Q: Which surface of the target, UPF0250 protein EYN54_08210 from Methylococcales, does this nanobody cover?

Target: MTEHTSLLDFPCSFALKVVGHSSPTLKDTVLTIIQNHVAEIDKSTVKSRPSKNGKYTALTVTIVATSQVQLDAIYHDLTDCDAIVMAL

Starting nanobody: QVQLQESGGGLVQPGGSLRLSCAASGSISSFHQVGWYRQDPGKGRELVALIASYGFTKYAGSVKGRFTISRDNAKNTVYLEMSSLKPEDTAVYYCNAQQLDEDDDVASFWGQGTQVTVSS

A: CDR2 lies along a helix, while CDR1 and CDR3 cover the neighbouring strands and a loop. Every structure and binding outcome here comes from computation, not experiment. Numbering runs sequentially along each chain, without an antibody scheme.

Q: Take A52N+F56M in the binder's CDR2. A52 has no steady contact, and F56 rests on target D72, Y75, H76 and T79. True or false: mutant and start are predicted to bind about equally?

A: False; the mutant is predicted to bind better and becomes the current lead. N52 hydrogen-bonds to target T79, and flexible M56 covers the same helix patch. Binder Y54 gains bonds to target Q68 and D72, though binder K58 loses its salt bridge. The added hydrogen bonds may help, but neither edit is isolated.

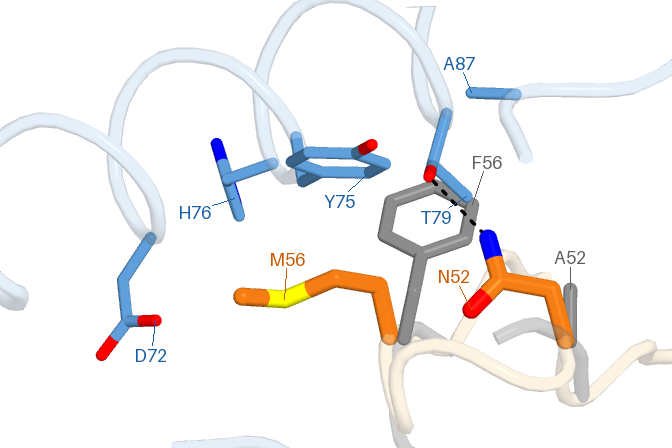
A52N+F56M by target D72, Y75, H76, T79 and A87, with the old binder overlaid on the new pose, old side chains gray, new ones orange and target residues blue. Here and below, any dashes link polar atoms that lie close in one sampled model; the discussion ignores those that don't recur across predictions.

Q: Binder H32, in CDR1, touches target M86 and L88. Does H32D strengthen or weaken the modelled complex?

A: It weakens it. D32 keeps both contacts, but binder Y54 loses its bonds to target Q68 and D72. A carboxylate probably suits these nonpolar neighbours poorly.

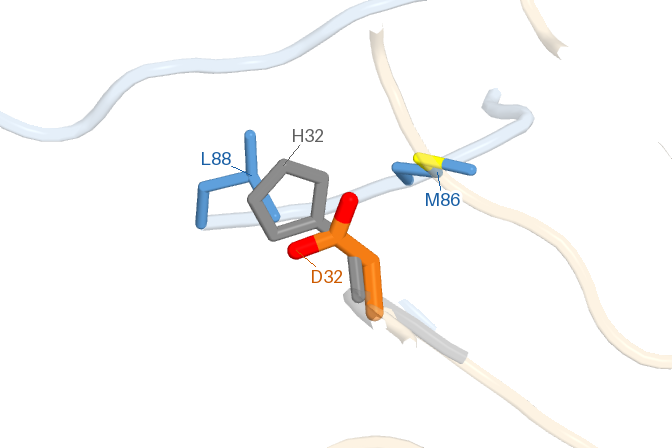
H32D beside target M86 and L88.

Q: Binder T57 only grazes target T79. Agree or disagree: T57R is predicted to bind better?

A: Disagree; it is about equal. R57 merely brushes target M1 and E3, apparently too little to matter.

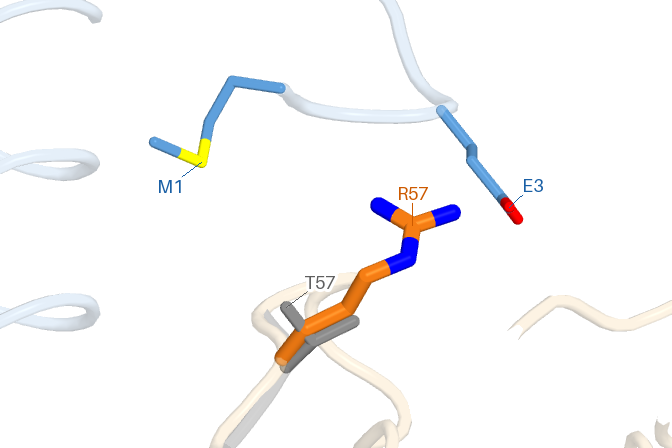
T57R near target M1 and E3.

Q: Binder Q33 bonds to target V85's backbone and touches M86. Binder D104, in CDR3, forms salt bridges with target K17 and R49. What does Q33E+D104Y do to predicted affinity?

A: It reduces it sharply. E33 loses its hydrogen bond and hardly reaches the target. Y104 hydrogen-bonds to target R49 but cannot form salt bridges. This pair alone cannot show which loss matters.

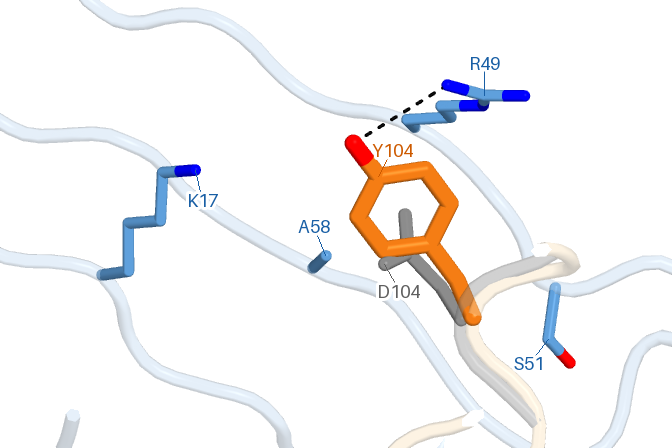
D104Y among target K17, R49, S51 and A58.

Q: Binder H32 touches target M86 and L88, binder M56 lines the helix, and binder D105 bonds to target S51 and N53. True or false: H32N+M56I+D105G leaves predicted binding about the same?

A: False; it is far worse. N32 keeps its contacts, I56 loses target D72, and G105 gives up the loop bonds. Several losses may add up.

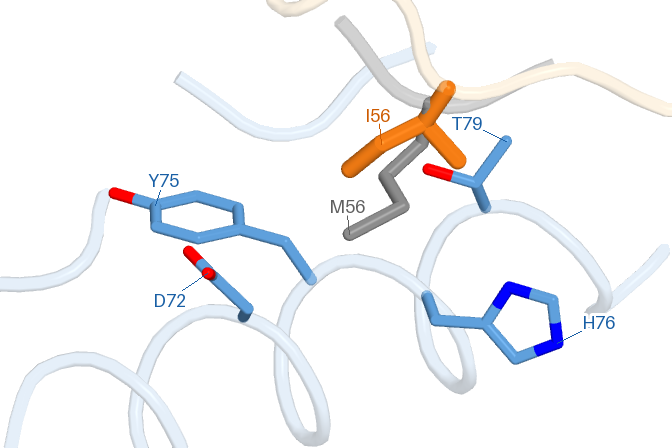
M56I against target D72, Y75, H76 and T79.

Q: Binder M56 covers that helix patch, and binder L100 touches target V19 and M86. Does M56Y+L100I strengthen or weaken the modelled complex?

A: It weakens it. Y56 on the binder bonds to target D72 and I100 additionally reaches target L88, but binder Y54 loses its hold on D72. The new tyrosine may simply displace its neighbour.

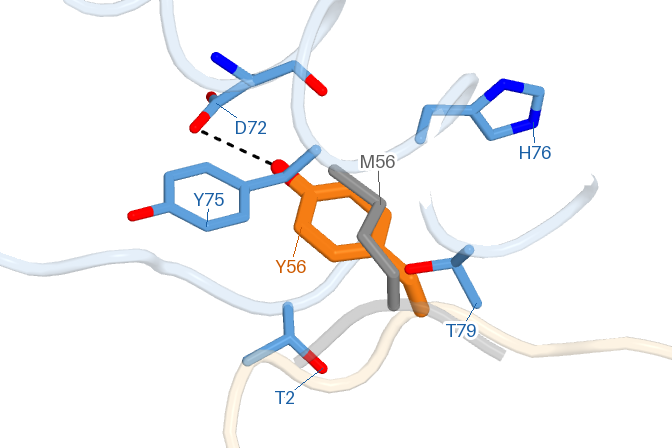
M56Y with target T2, D72, Y75, H76 and T79.

Q: Binder G55 has no steady contact. Agree or disagree: G55L is predicted to bind better?

A: Agree, and it becomes the current lead. L55 lies against target T5 and L7, and its backbone bonds to target Q68. The pose shifts, bringing binder Q33 and L50 onto target Y75. A side chain here probably fills space that glycine leaves empty.

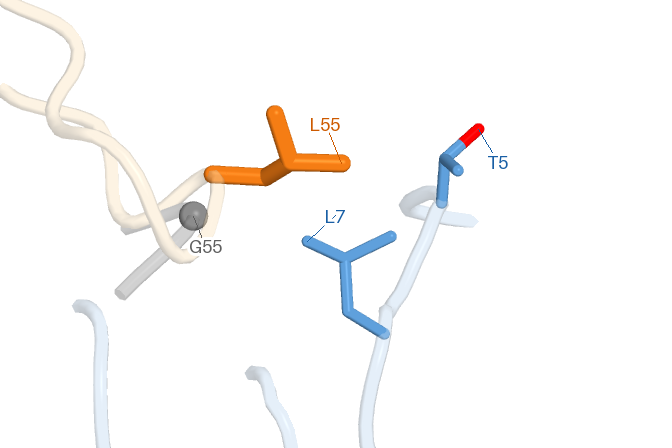
G55L by target T5 and L7, with the old binder overlaid on the new pose.

Q: Binder Y54 now touches target L8, F14 and L88. Binder K58 lies on the helix, pairing with target D80 again, and binder Q98 touches target M86. What does Y54W+K58R+Q98K do to predicted affinity?

A: It raises it, making this the current lead. W54 adds target L7 to its hydrophobic patch, R58 keeps the salt bridge and adds a bond to target T79, and K98 also reaches target V85. Broader coverage is the likely benefit, with the credit undivided.

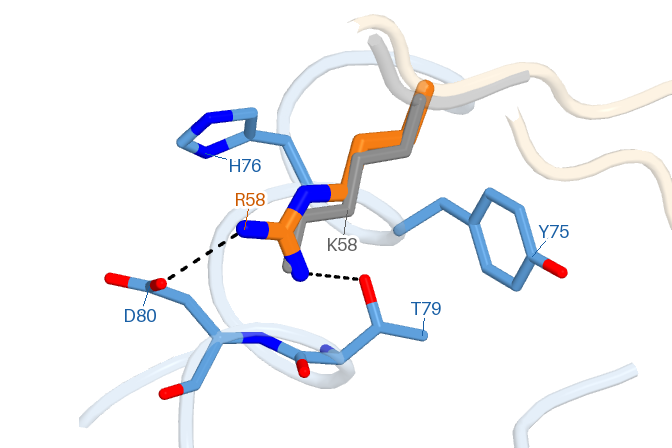
K58R against target Y75, H76, T79 and D80.

Q: Binder N52 touches target Y75 and L88 and bonds to A87's backbone. Binder T57 and D103 bond through their backbones to target D72 and K52, respectively. True or false: N52P+T57R+D103R is predicted to bind about as well as the current lead?

A: False; it is far worse. P52 and R57 make no steady contact, and R103 keeps its bond but puts positive charge beside target K52. Lost bonds and repulsion could both contribute.

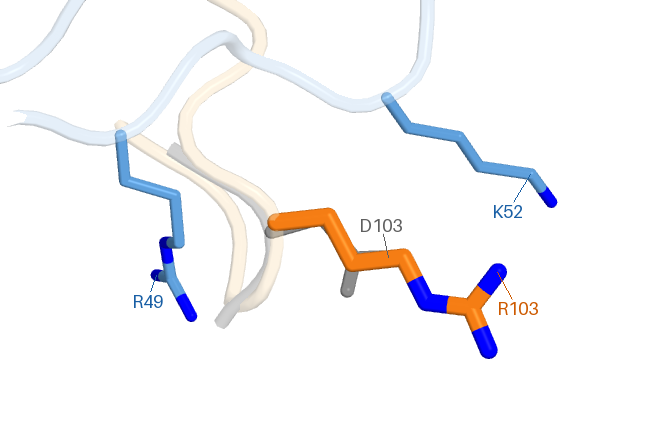
D103R near target R49 and K52.

Q: Binder N52 holds those same contacts, and binder Y59 grazes target H76. Does N52Q+Y59I strengthen or weaken the modelled complex?

A: It weakens it greatly. Q52 still bonds to target A87 but trades Y75 and L88 for T79, and I59 has no steady contact. The pose shifts, taking binder Q33 and L50 off target Y75. The longer amide may fit badly.

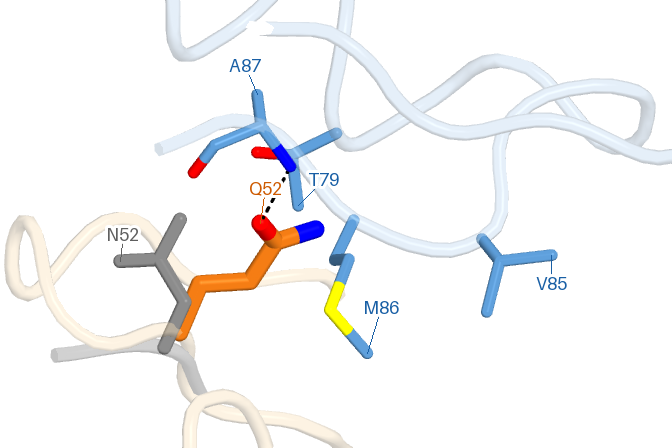
N52Q by target T79, V85, M86 and A87, with the old binder overlaid on the new pose.

Q: Binder D104 pairs with target K17 and R49, and binder D105 bonds to target S51 and N53. Agree or disagree: D104Y+D105Q is predicted to bind better?

A: Disagree; it is about equal. Y104 lies against target R49, S51 and A58, and Q105 still bonds to target N53. The salt bridges seem dispensable here, which casts suspicion on Q33E in the earlier pair, although the background differs.

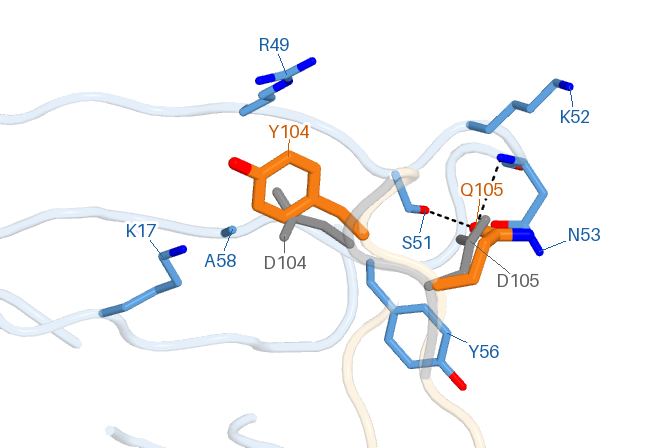
D104Y+D105Q with target K17, R49, S51, K52, N53, Y56 and A58.

Q: Binder E102 bonds through its backbone to target R49, beside binder D104's salt bridges. What does E102R+D104E do to predicted affinity?

A: It leaves it about the same. E104 retains both bridges and R102 keeps the backbone bond, which presumably explains why reversing the charge is tolerated.

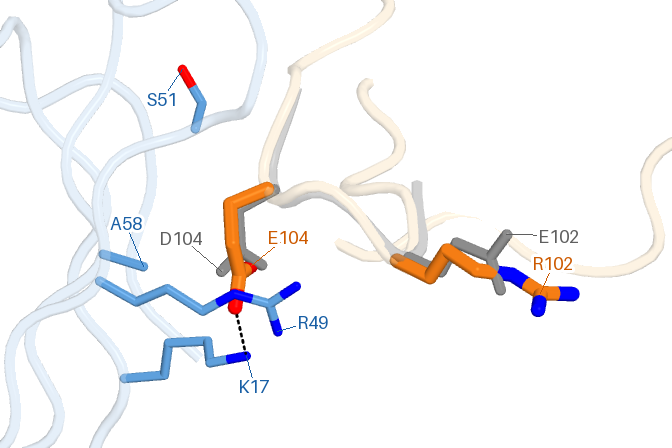
E102R+D104E with target K17, R49, S51 and A58.

Q: Binder L55 touches target L7 and bonds through its backbone to target Q68. True or false: L55R is predicted to bind about equally?

A: True. R55 loses the bond but still meets target L7. Arginine's aliphatic stem may stand in for leucine.

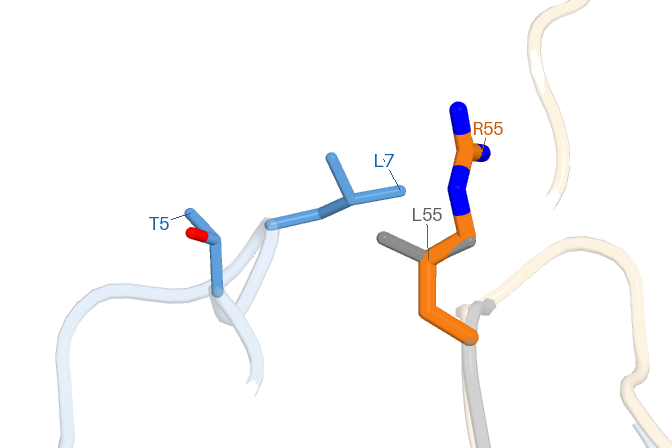
L55R beside target T5 and L7.

Q: Binder N52 contacts target Y75, A87 and L88, while binder D105 bonds to target S51 and N53. Does N52S+D105N strengthen or weaken the modelled complex?

A: It weakens it. S52 keeps only target Y75, and N105 loses just the bond to target N53's backbone. Serine may be too short, though the edits aren't separated.

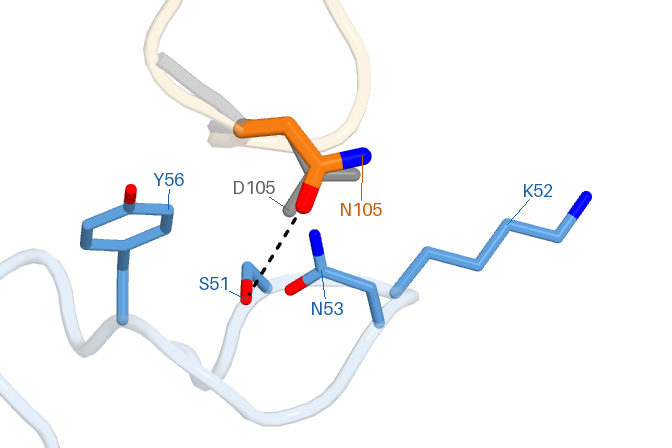
D105N with target S51, K52, N53 and Y56.

Q: Binder T57 bonds through its backbone to target D72. Agree or disagree: T57L is predicted to bind better?

A: Disagree; it is about equal. L57 keeps that bond and adds a contact with target H4. The side chain seems to matter little.

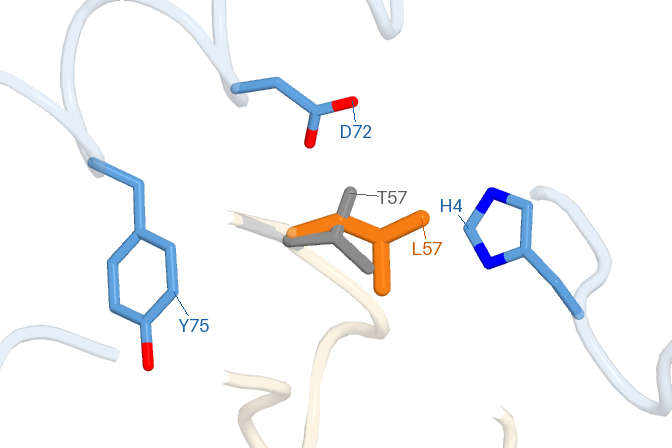
T57L near target H4, D72 and Y75.

Q: Binder L50 rests on target Y75 and T79. What does L50F do to predicted affinity?

A: It reduces it. F50 touches the same residues, so the contacts don't explain the drop. The ring may be too bulky.

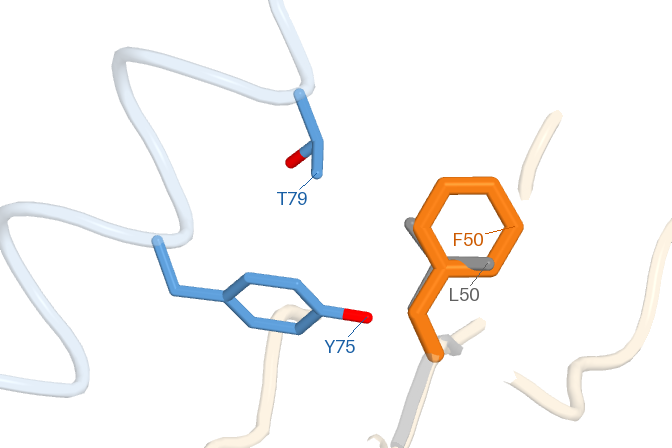
L50F against target Y75 and T79.

Q: Binder M56 now sits against target F14, L71 and Y75, and binder V106 against target Y56, V85 and M86. True or false: M56I+V106W leaves predicted binding about the same?

A: False; it is far worse. Both keep their partners, I56 adds target D72, and W106 bonds to target Y56. However, binder N52 and W54 lose target L88. Branching at 56 or bulk at 106 may disturb the fit.

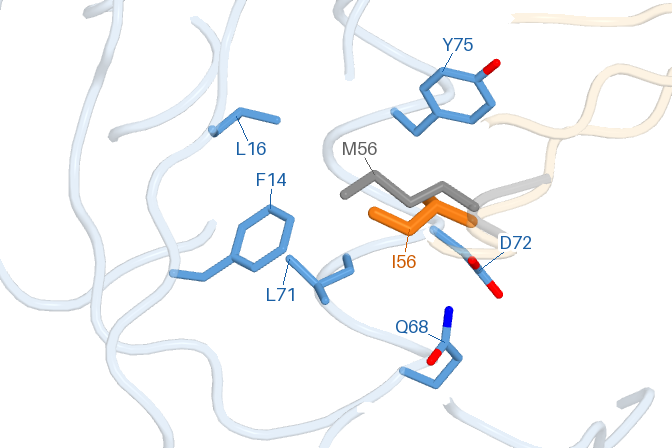
M56I with target F14, L16, Q68, L71, D72 and Y75.

Q: Binder Y59 grazes target H76. Does Y59N strengthen or weaken the modelled complex?

A: It does neither. N59 is just as peripheral, suggesting that N52Q drove the loss in the N52Q+Y59I mutant.

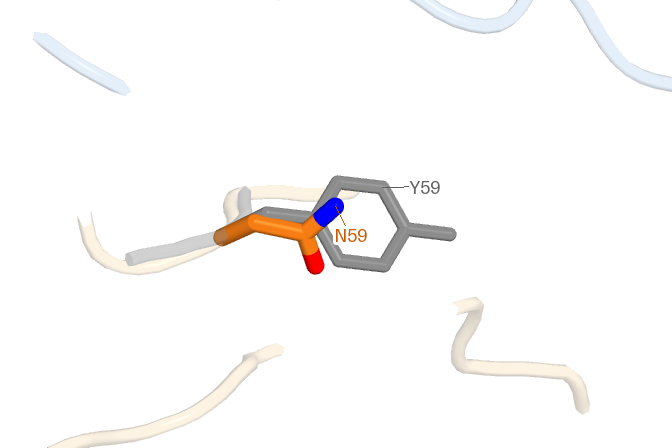
Y59N, with no target residue close enough to draw.

Q: Binder I51 only brushes target Y75. Agree or disagree: I51L is predicted to bind better?

A: Disagree; it is about equal. L51 stays marginal, and binder Q33 loses its contact with target M86 at no apparent cost.

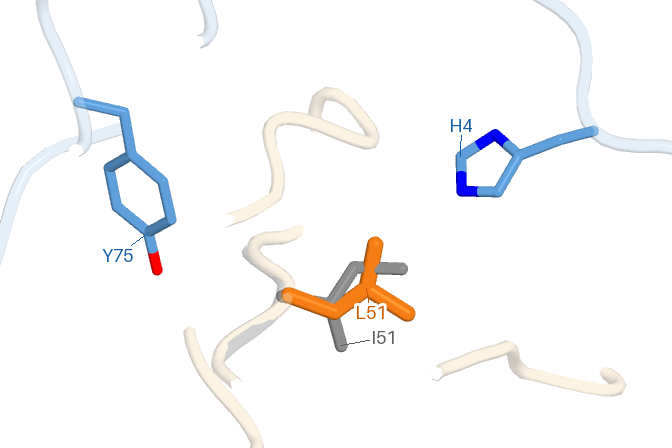
I51L near target H4 and Y75.

Q: Which design comes out best overall?

A: The one carrying A52N+Y54W+G55L+F56M+K58R+Q98K. It is predicted to bind far better than the start, with a confidently modelled interface.

Final nanobody: QVQLQESGGGLVQPGGSLRLSCAASGSISSFHQVGWYRQDPGKGRELVALINSWLMTRYAGSVKGRFTISRDNAKNTVYLEMSSLKPEDTAVYYCNAKQLDEDDDVASFWGQGTQVTVSS

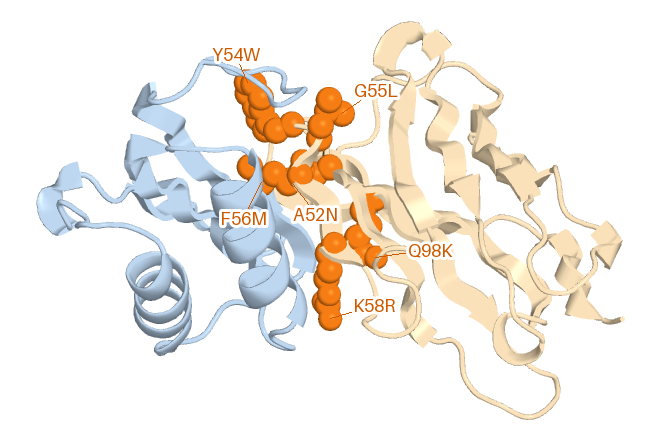
The final complex, target pale blue and binder pale orange, with side chains that differ from the start as orange spheres.

Q: What does this target want from a binder?

A: The predictions favor a closely fitted CDR2. Binder W54 and M56 cover the hydrophobic patch of target L7, L8, F14, L71 and L88. Position 55 prefers leucine or arginine to glycine, and leucine suits 50. Asparagine at 52 reaches target A87's backbone, and arginine at 58 engages target T79 and D80, though these two, like W54 and M56, arrive only alongside other edits.

Outside CDR2, the predictions favor keeping binder H32 and Q33, nonpolar L100 and V106 over the strands, and a hydrogen-bonding side chain at 105. Binder positions 51, 57, 59, 102 and 104 appear more forgiving.

They argue against aspartate at 32 and phenylalanine at 50. Less certainly, since the edits come in combination, they disfavor glutamate at 33, replacing N52, isoleucine or tyrosine at 56, positive charge at 103, glycine at 105 and tryptophan at 106.